Engineer: The target is a bacterial YcfA-like protein.

Target sequence: MPKLPRVSSREVIRALERLGFVLIRQTGSHVVLKKVTAEGEIGCVVPVHRELKVGTLNSILKQAKVTIEDFIDNL

Starting nanobody: QLQLVESGGGLVQAGGSMRLSCAASGTIEVLVMGWHRQAPGKQRELVAKIFIGFTDYDDSVKGRFTISRDNTKNTVYLQMNSLKVEDTAVYYCAARDPPEGGVTYWGQGTQVTVSS

Backbone model:
């Protein structure tokens, strides 16, 4: 299992966009993204931070249904 | 200020069905929408909530209640089947931002009464 990198919220959002997510709302505290698949919609929430804690990053990827490997491949 | 208006409540016999609606004054797609209920003498409790691609239910209603939404109508629904006398309560629509600790907006409530 590859280790999760130290990343900013901006880097996470960019990787999710490369994986087919679209930003649908941005506030000062969080960003809401959505991906539409044949099986339905997938939503996720990315809190705005200069560096995300590993636990927070894990939670975002689980919510987005994105593997650690695919996330790293799209950084 | 987001406004929420519930409708669809009333009197129903045990075993029956009822559908509640909650019309919002603004977009709901990016919000966590939910239904809560308060029985006489009890605390308000979460019944169901919905976000993009996610639903969650209190154990007491799983398999009987279904939350859904129509983002084009800014409306959230609660389909209640196999109703029990214990489901008697005032049902409230709620909306909040996804991060915990944000402001929760509440509707006025609609009474649901299940008779035996």
């Amino acid at each position: 299992m590859p280790k999760l990198p130290r990343v900013s919220s901006r880097e996470v959002i960019r990787a999710l966009e490369r994986l087919g997510f679209v930003l649908i709302r941005q506030t000062g505290s969080h960003v809401v993204l959505k991906k539409v698949t044949a099986e339905g919609e997938i939503g996720c929430v990315v809190p705005v931070h200069r560096e995300l804690k590993v636990g927070t990053l894990n939670s975002i990827l689980k919510q987005a249904k994105v593997t650690i490997e695919d996330f790293i491949d799209n950084l | 200020q987001l406004q929420l208006v519930e409708s669809g409540g009333g009197l129903v016999q045990a075993g029956g069905s009822m559908r509640l609606s909650c019309a919002a004054s603004g977009t709901i797609e990016v919000l966590v929408m939910g239904w809560h209920r308060q029985a006489p003498g009890k605390q308000r409790e979460l019944v169901a909530k919905i976000f993009i691609g996610f639903t969650d239910y209190d154990d007491s209603v799983k398999g009987r209640f279904t939350i859904s939404r129509d983002n084009t109508k800014n409306t959230v629904y609660l389909q209640m089947n196999s109703l029990k006398v214990e489901d008697t309560a005032v049902y409230y629509c709620a909306a909040r931002d996804p991060p915990e600790g944000g402001v929760t907006y509440w509707g006025q409530g609609t009474q649901v009464t299940v008779s035996s």

Analyst: All structures and binding outcomes here are computed predictions, not measurements.

Engineer: What does changing the binder's glutamate 29 to phenylalanine do?

Analyst: It is predicted to impair binding severely. Glu29, in CDR1, rests against the target's Ile24 and forms a salt bridge with its Lys34, despite the nearby negative charge of its Glu41. A phenyl ring cannot pair with lysine, which may be why this variant has no reliable pose.

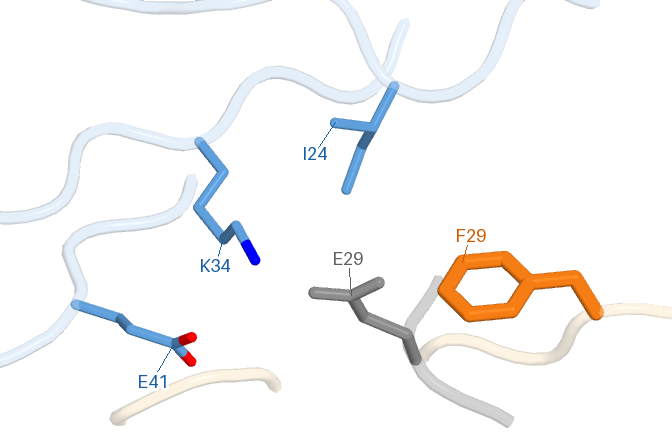
Glutamate 29 (gray) to phenylalanine (orange), overlaid on the starting pose, with target Ile24, Lys34 and Glu41 in blue. Dashes in these pictures mark polar contacts in a single prediction; the description keeps to bonds found in a majority of the models.

Engineer: And the binder's aspartate 97 to alanine, in CDR3?

Analyst: That comes out far behind the start, which remains the reference. Asp97 makes a salt bridge with target Arg25 and touches target His30. Alanine removes the carboxylate, a likely anchor, and the binder's placement becomes uncertain.

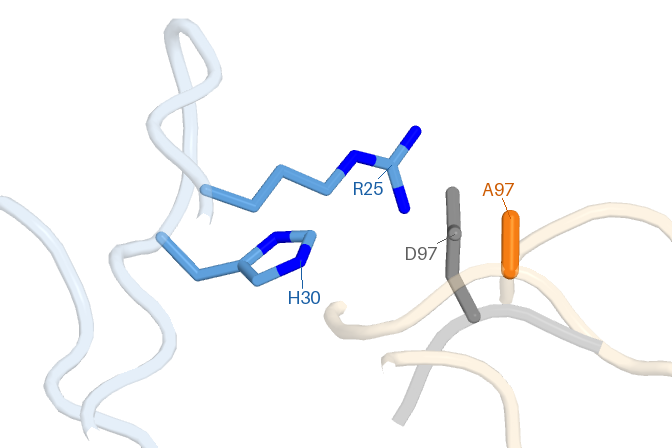
Aspartate 97 to alanine, overlaid on the starting pose, with target Arg25 and His30.

Engineer: What about the binder's glutamate 29 to glutamine?

Analyst: It falls far behind in the prediction, with no dependable pose. Glutamine has nearly the same shape and can hydrogen bond, so the missing charge opposite target Lys34 is the probable cause.

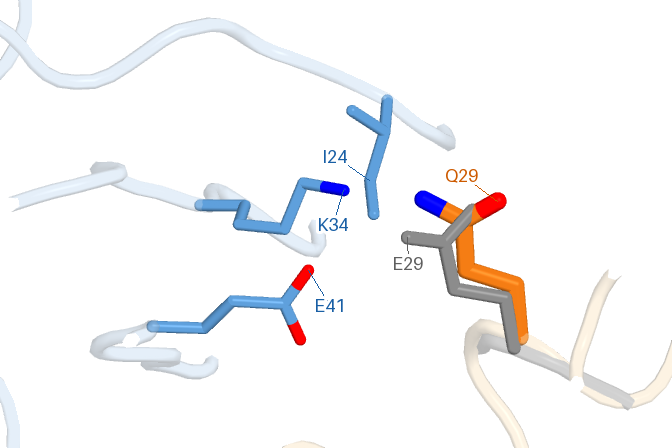
Glutamate 29 to glutamine, overlaid on the starting pose, with target Ile24, Lys34 and Glu41.

Engineer: How does the binder's valine 30 to serine fare?

Analyst: It is predicted to improve binding and becomes the reference. Serine touches the same target residues as valine, Ile24, Arg25 and Val32, while the binder's Phe51 gains contact with target Val32. A smaller CDR1 side chain may let the binder settle differently against these strands.

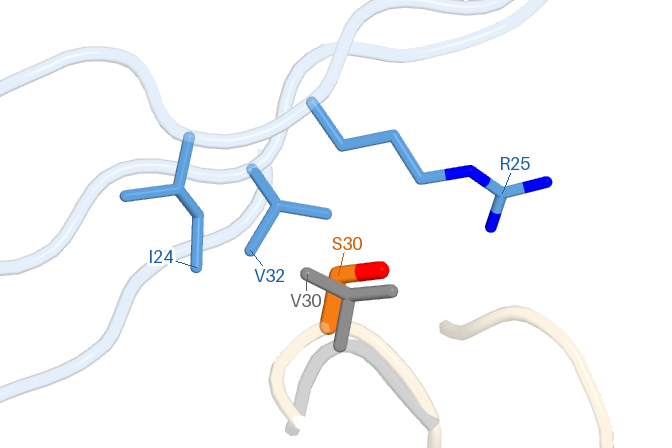
Valine 30 to serine, with target Ile24, Arg25 and Val32.

Engineer: With Ser30 kept, what about the binder's phenylalanine 51 to serine?

Analyst: Predicted binding is badly impaired. Phe51, in CDR2, lies across the target's Val32, Gly43 and Val45, a nonpolar stretch of sheet. Serine is probably too small and polar to cover it, and no clear pose emerges.

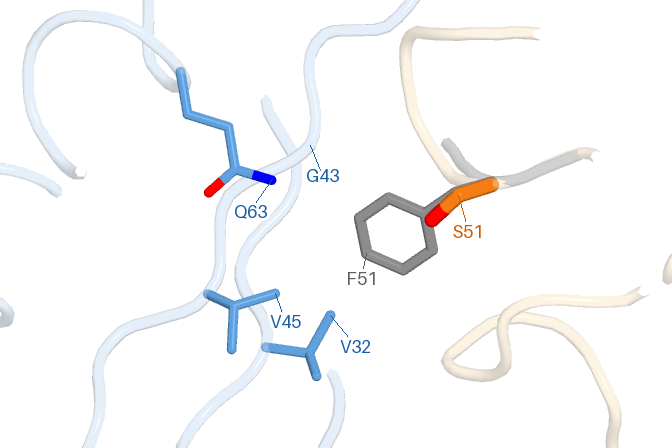
Phenylalanine 51 to serine, overlaid on the reference pose, with target Val32, Gly43 and Val45.

Engineer: And phenylalanine 51 to asparagine?

Analyst: This variant also comes out far behind and cannot be placed reliably. Asparagine is larger than serine, but its polar amide seems a poor substitute for a ring against the target's valines.

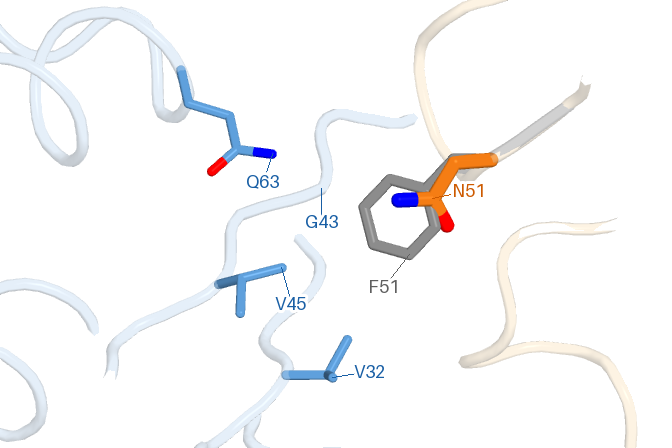
Phenylalanine 51 to asparagine, overlaid on the reference pose, with target Val32, Gly43 and Val45.

Engineer: What happens with the binder's serine 30 to threonine?

Analyst: The edit is predicted to impair binding. Threonine keeps the hydroxyl, adds a methyl group and still touches target Ile24, Arg25 and Val32. The contacts do not explain the loss.

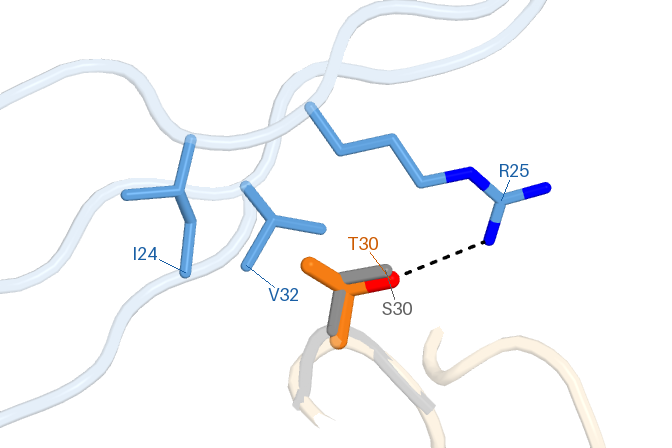
Serine 30 to threonine, with target Ile24, Arg25 and Val32.

Engineer: What about the binder's own valine 32 to glycine?

Analyst: It comes out ahead in the prediction, so the reference now carries Ser30 and Gly32. Neither residue at this CDR1 position steadily touches the target, but CDR3 contacts shift. The binder's Asp97 goes from touching target His30 to hydrogen bonding with it, and its Pro98 leaves target Val45 for that histidine. Removing the side chain may give CDR3 room to adjust.

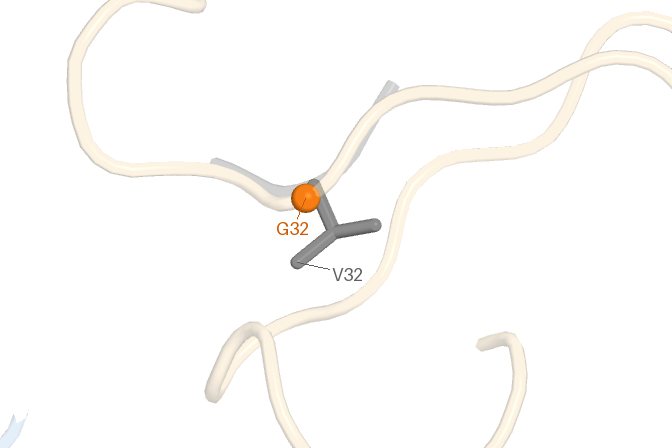
The binder's valine 32 to glycine, with no target residue close enough to draw.

Engineer: On that reference, how does the binder's glutamate 29 to tryptophan do?

Analyst: It is predicted to impair binding greatly, leaving no trustworthy pose. The bulky indole could in principle cover target Ile24, but that apparently cannot replace the salt bridge to target Lys34.

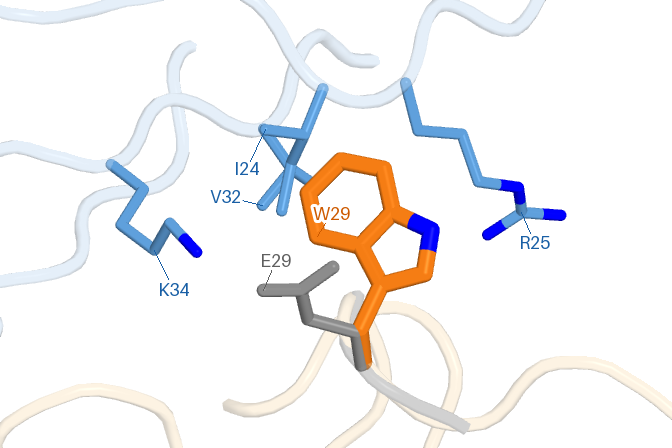
Glutamate 29 to tryptophan, overlaid on the reference pose, with target Ile24, Arg25, Val32 and Lys34.

Engineer: And the binder's aspartate 97 to lysine?

Analyst: That lands far behind in the prediction, with its placement unresolved. Aspartate pairs with target Arg25 and hydrogen bonds to target His30. Lysine is longer and positive, so it would probably repel the arginine.

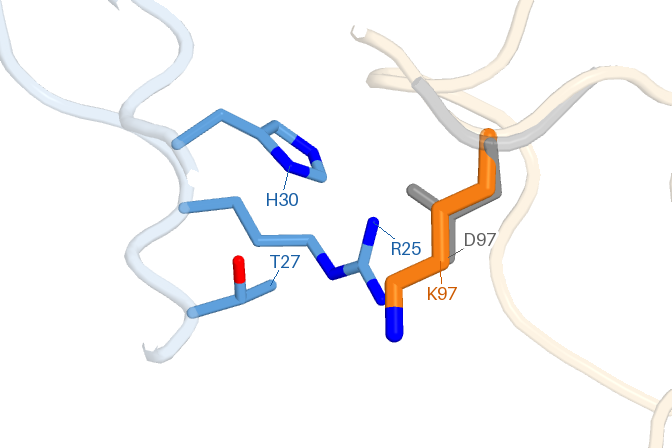
Aspartate 97 to lysine, overlaid on the reference pose, with target Arg25, Thr27 and His30.

Engineer: What does the binder's serine 30 to arginine do?

Analyst: It sharply impairs predicted binding, and the pose becomes uncertain. In this reference Ser30 sits against target Arg25 and Val32. A long, positive side chain there may bring both crowding and repulsion.

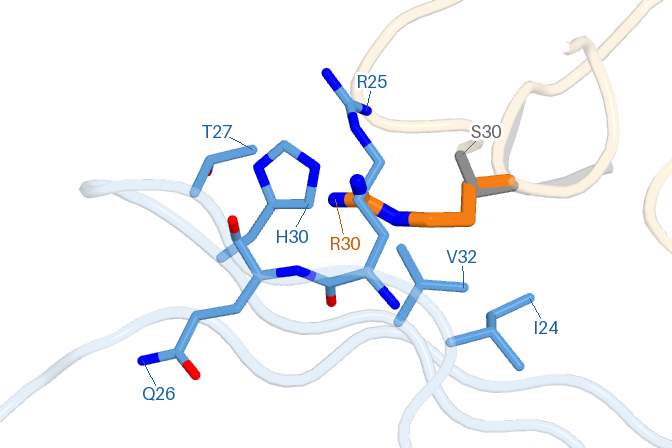
Serine 30 to arginine, overlaid on the reference pose, with target Ile24, Arg25, His30 and Val32.

Engineer: How does the binder's phenylalanine 51 to serine fare with Gly32 present?

Analyst: It comes out far behind again, without a convincing pose. The ring now spans target Val32, Gly43, Cys44 and Val45, and the altered CDR3 contacts do not appear to compensate for its removal.

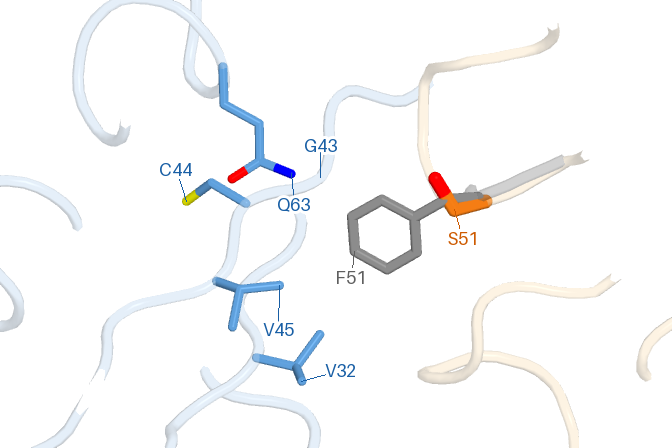
Phenylalanine 51 to serine, overlaid on the reference pose, with target Val32, Gly43, Cys44 and Val45.

Engineer: What about the binder's aspartate 97 to threonine?

Analyst: Binding is predicted to be heavily impaired, with no reliable placement. A hydroxyl might hydrogen bond to target His30, but it cannot form the salt bridge with target Arg25, which is probably the costly loss.

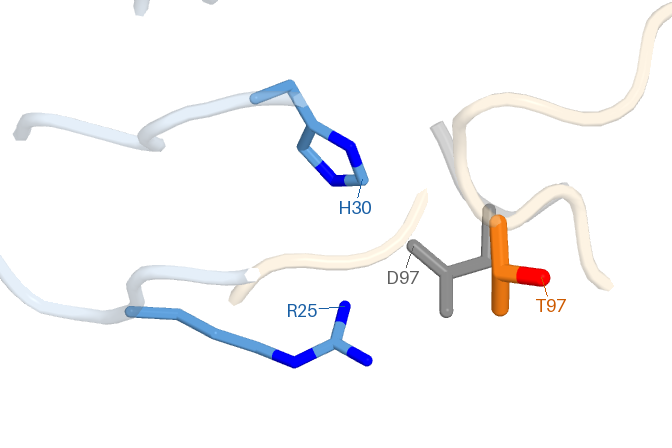
Aspartate 97 to threonine, overlaid on the reference pose, with target Arg25 and His30.

Engineer: And the binder's glutamate 29 to aspartate?

Analyst: It comes out behind in the prediction, a smaller setback than the uncharged replacements. One carbon shorter, aspartate only grazes target Ile24 and loses the salt bridge to target Lys34, although it also escapes target Glu41. Reach seems to matter as well as charge.

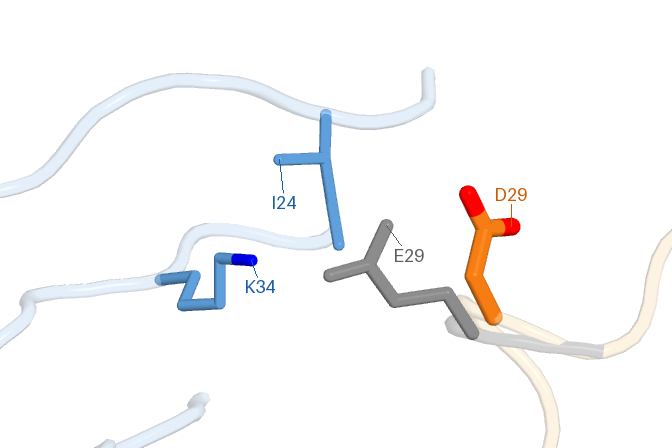
Glutamate 29 to aspartate, with target Ile24 and Lys34.

Engineer: How about the binder's aspartate 97 to serine?

Analyst: The prediction puts it far behind and settles on no firm pose. Serine lacks threonine's branch yet suffers too, pointing again to the missing charge opposite target Arg25.

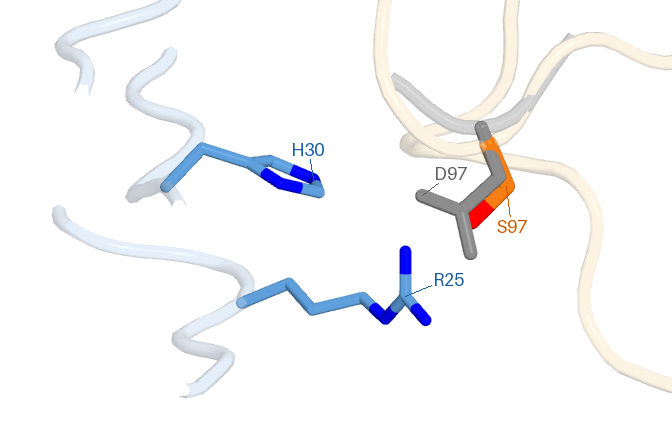
Aspartate 97 to serine, overlaid on the reference pose, with target Arg25 and His30.

Engineer: What happens with the binder's phenylalanine 51 to valine?

Analyst: It is predicted to impair binding severely, and the binder's position is left in doubt. Valine is nonpolar but probably too short to span the target surface from Val32 to Val45, suggesting that hydrophobicity alone is insufficient.

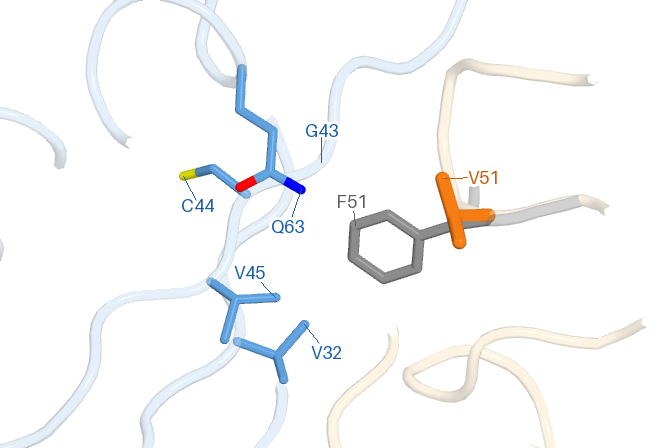
Phenylalanine 51 to valine, overlaid on the reference pose, with target Val32, Gly43, Cys44 and Val45.

Engineer: And the binder's serine 30 to valine, restoring the starting residue?

Analyst: It comes out about level in the prediction, so Ser30 stays. Valine keeps the contacts with target Arg25 and Val32 and adds target Ile24. Serine's earlier advantage does not show alongside the binder's Gly32, so it may depend on the surrounding sequence.

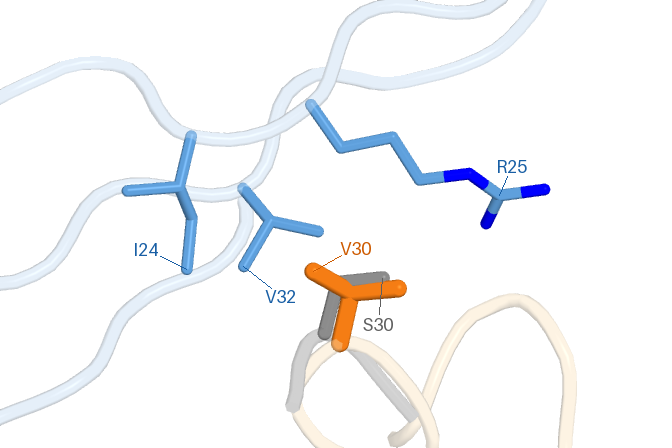
Serine 30 to valine, with target Ile24, Arg25 and Val32.

Engineer: What about the binder's proline 98 to valine?

Analyst: That edit is predicted to impair binding. Valine still touches target His30, but the hydrogen bond between that histidine and the binder's Asp97 gives way to one involving the backbone. Proline's rigid ring may hold CDR3 in a more favorable shape.

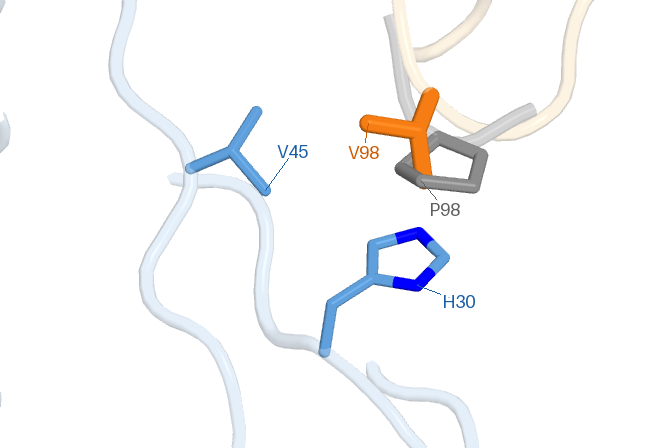
Proline 98 to valine, with target His30 and Val45.

Engineer: Which design is best overall?

Analyst: The one combining the binder edits valine 30 to serine and valine 32 to glycine. It comes out far ahead of the start, with a confidently predicted interface.

Final sequence: QLQLVESGGGLVQAGGSMRLSCAASGTIESLGMGWHRQAPGKQRELVAKIFIGFTDYDDSVKGRFTISRDNTKNTVYLQMNSLKVEDTAVYYCAARDPPEGGVTYWGQGTQVTVSS

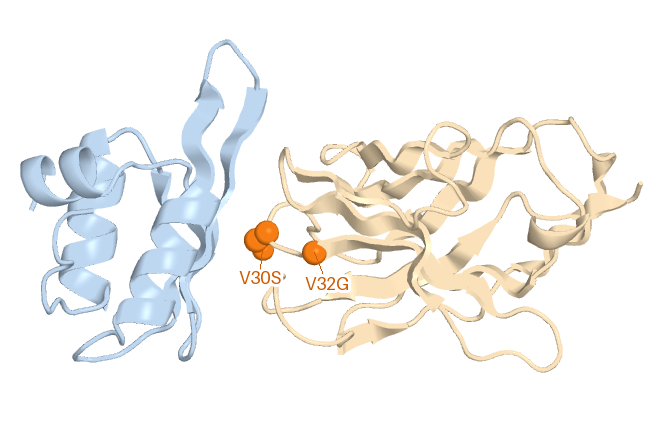
The final complex, with the target pale blue, the binder pale orange and the edited binder positions 30 and 32 as orange spheres.

Engineer: What does this target want from a binder?

Analyst: The predictions favor acidic side chains facing its basic residues and a broad nonpolar one on its sheet. On the binder, that means Glu29, long enough to reach target Lys34; Asp97, engaging target Arg25 and His30; and Phe51, covering target Val32 and Gly43 through Val45.

In support, they favor proline at binder position 98, glycine at 32 and serine at 30, where valine does about as well once Gly32 is present. The binder's Ile52 touches target Lys34, Glu41 and Gly43, and its Pro99 and Glu100 touch target Val45, but no variant tests those positions.

The predictions disfavor removing the binder's negative charge at 29 or 97, shortening Glu29, replacing Phe51 with a smaller side chain, putting threonine or especially arginine at 30, and exchanging Pro98 for valine.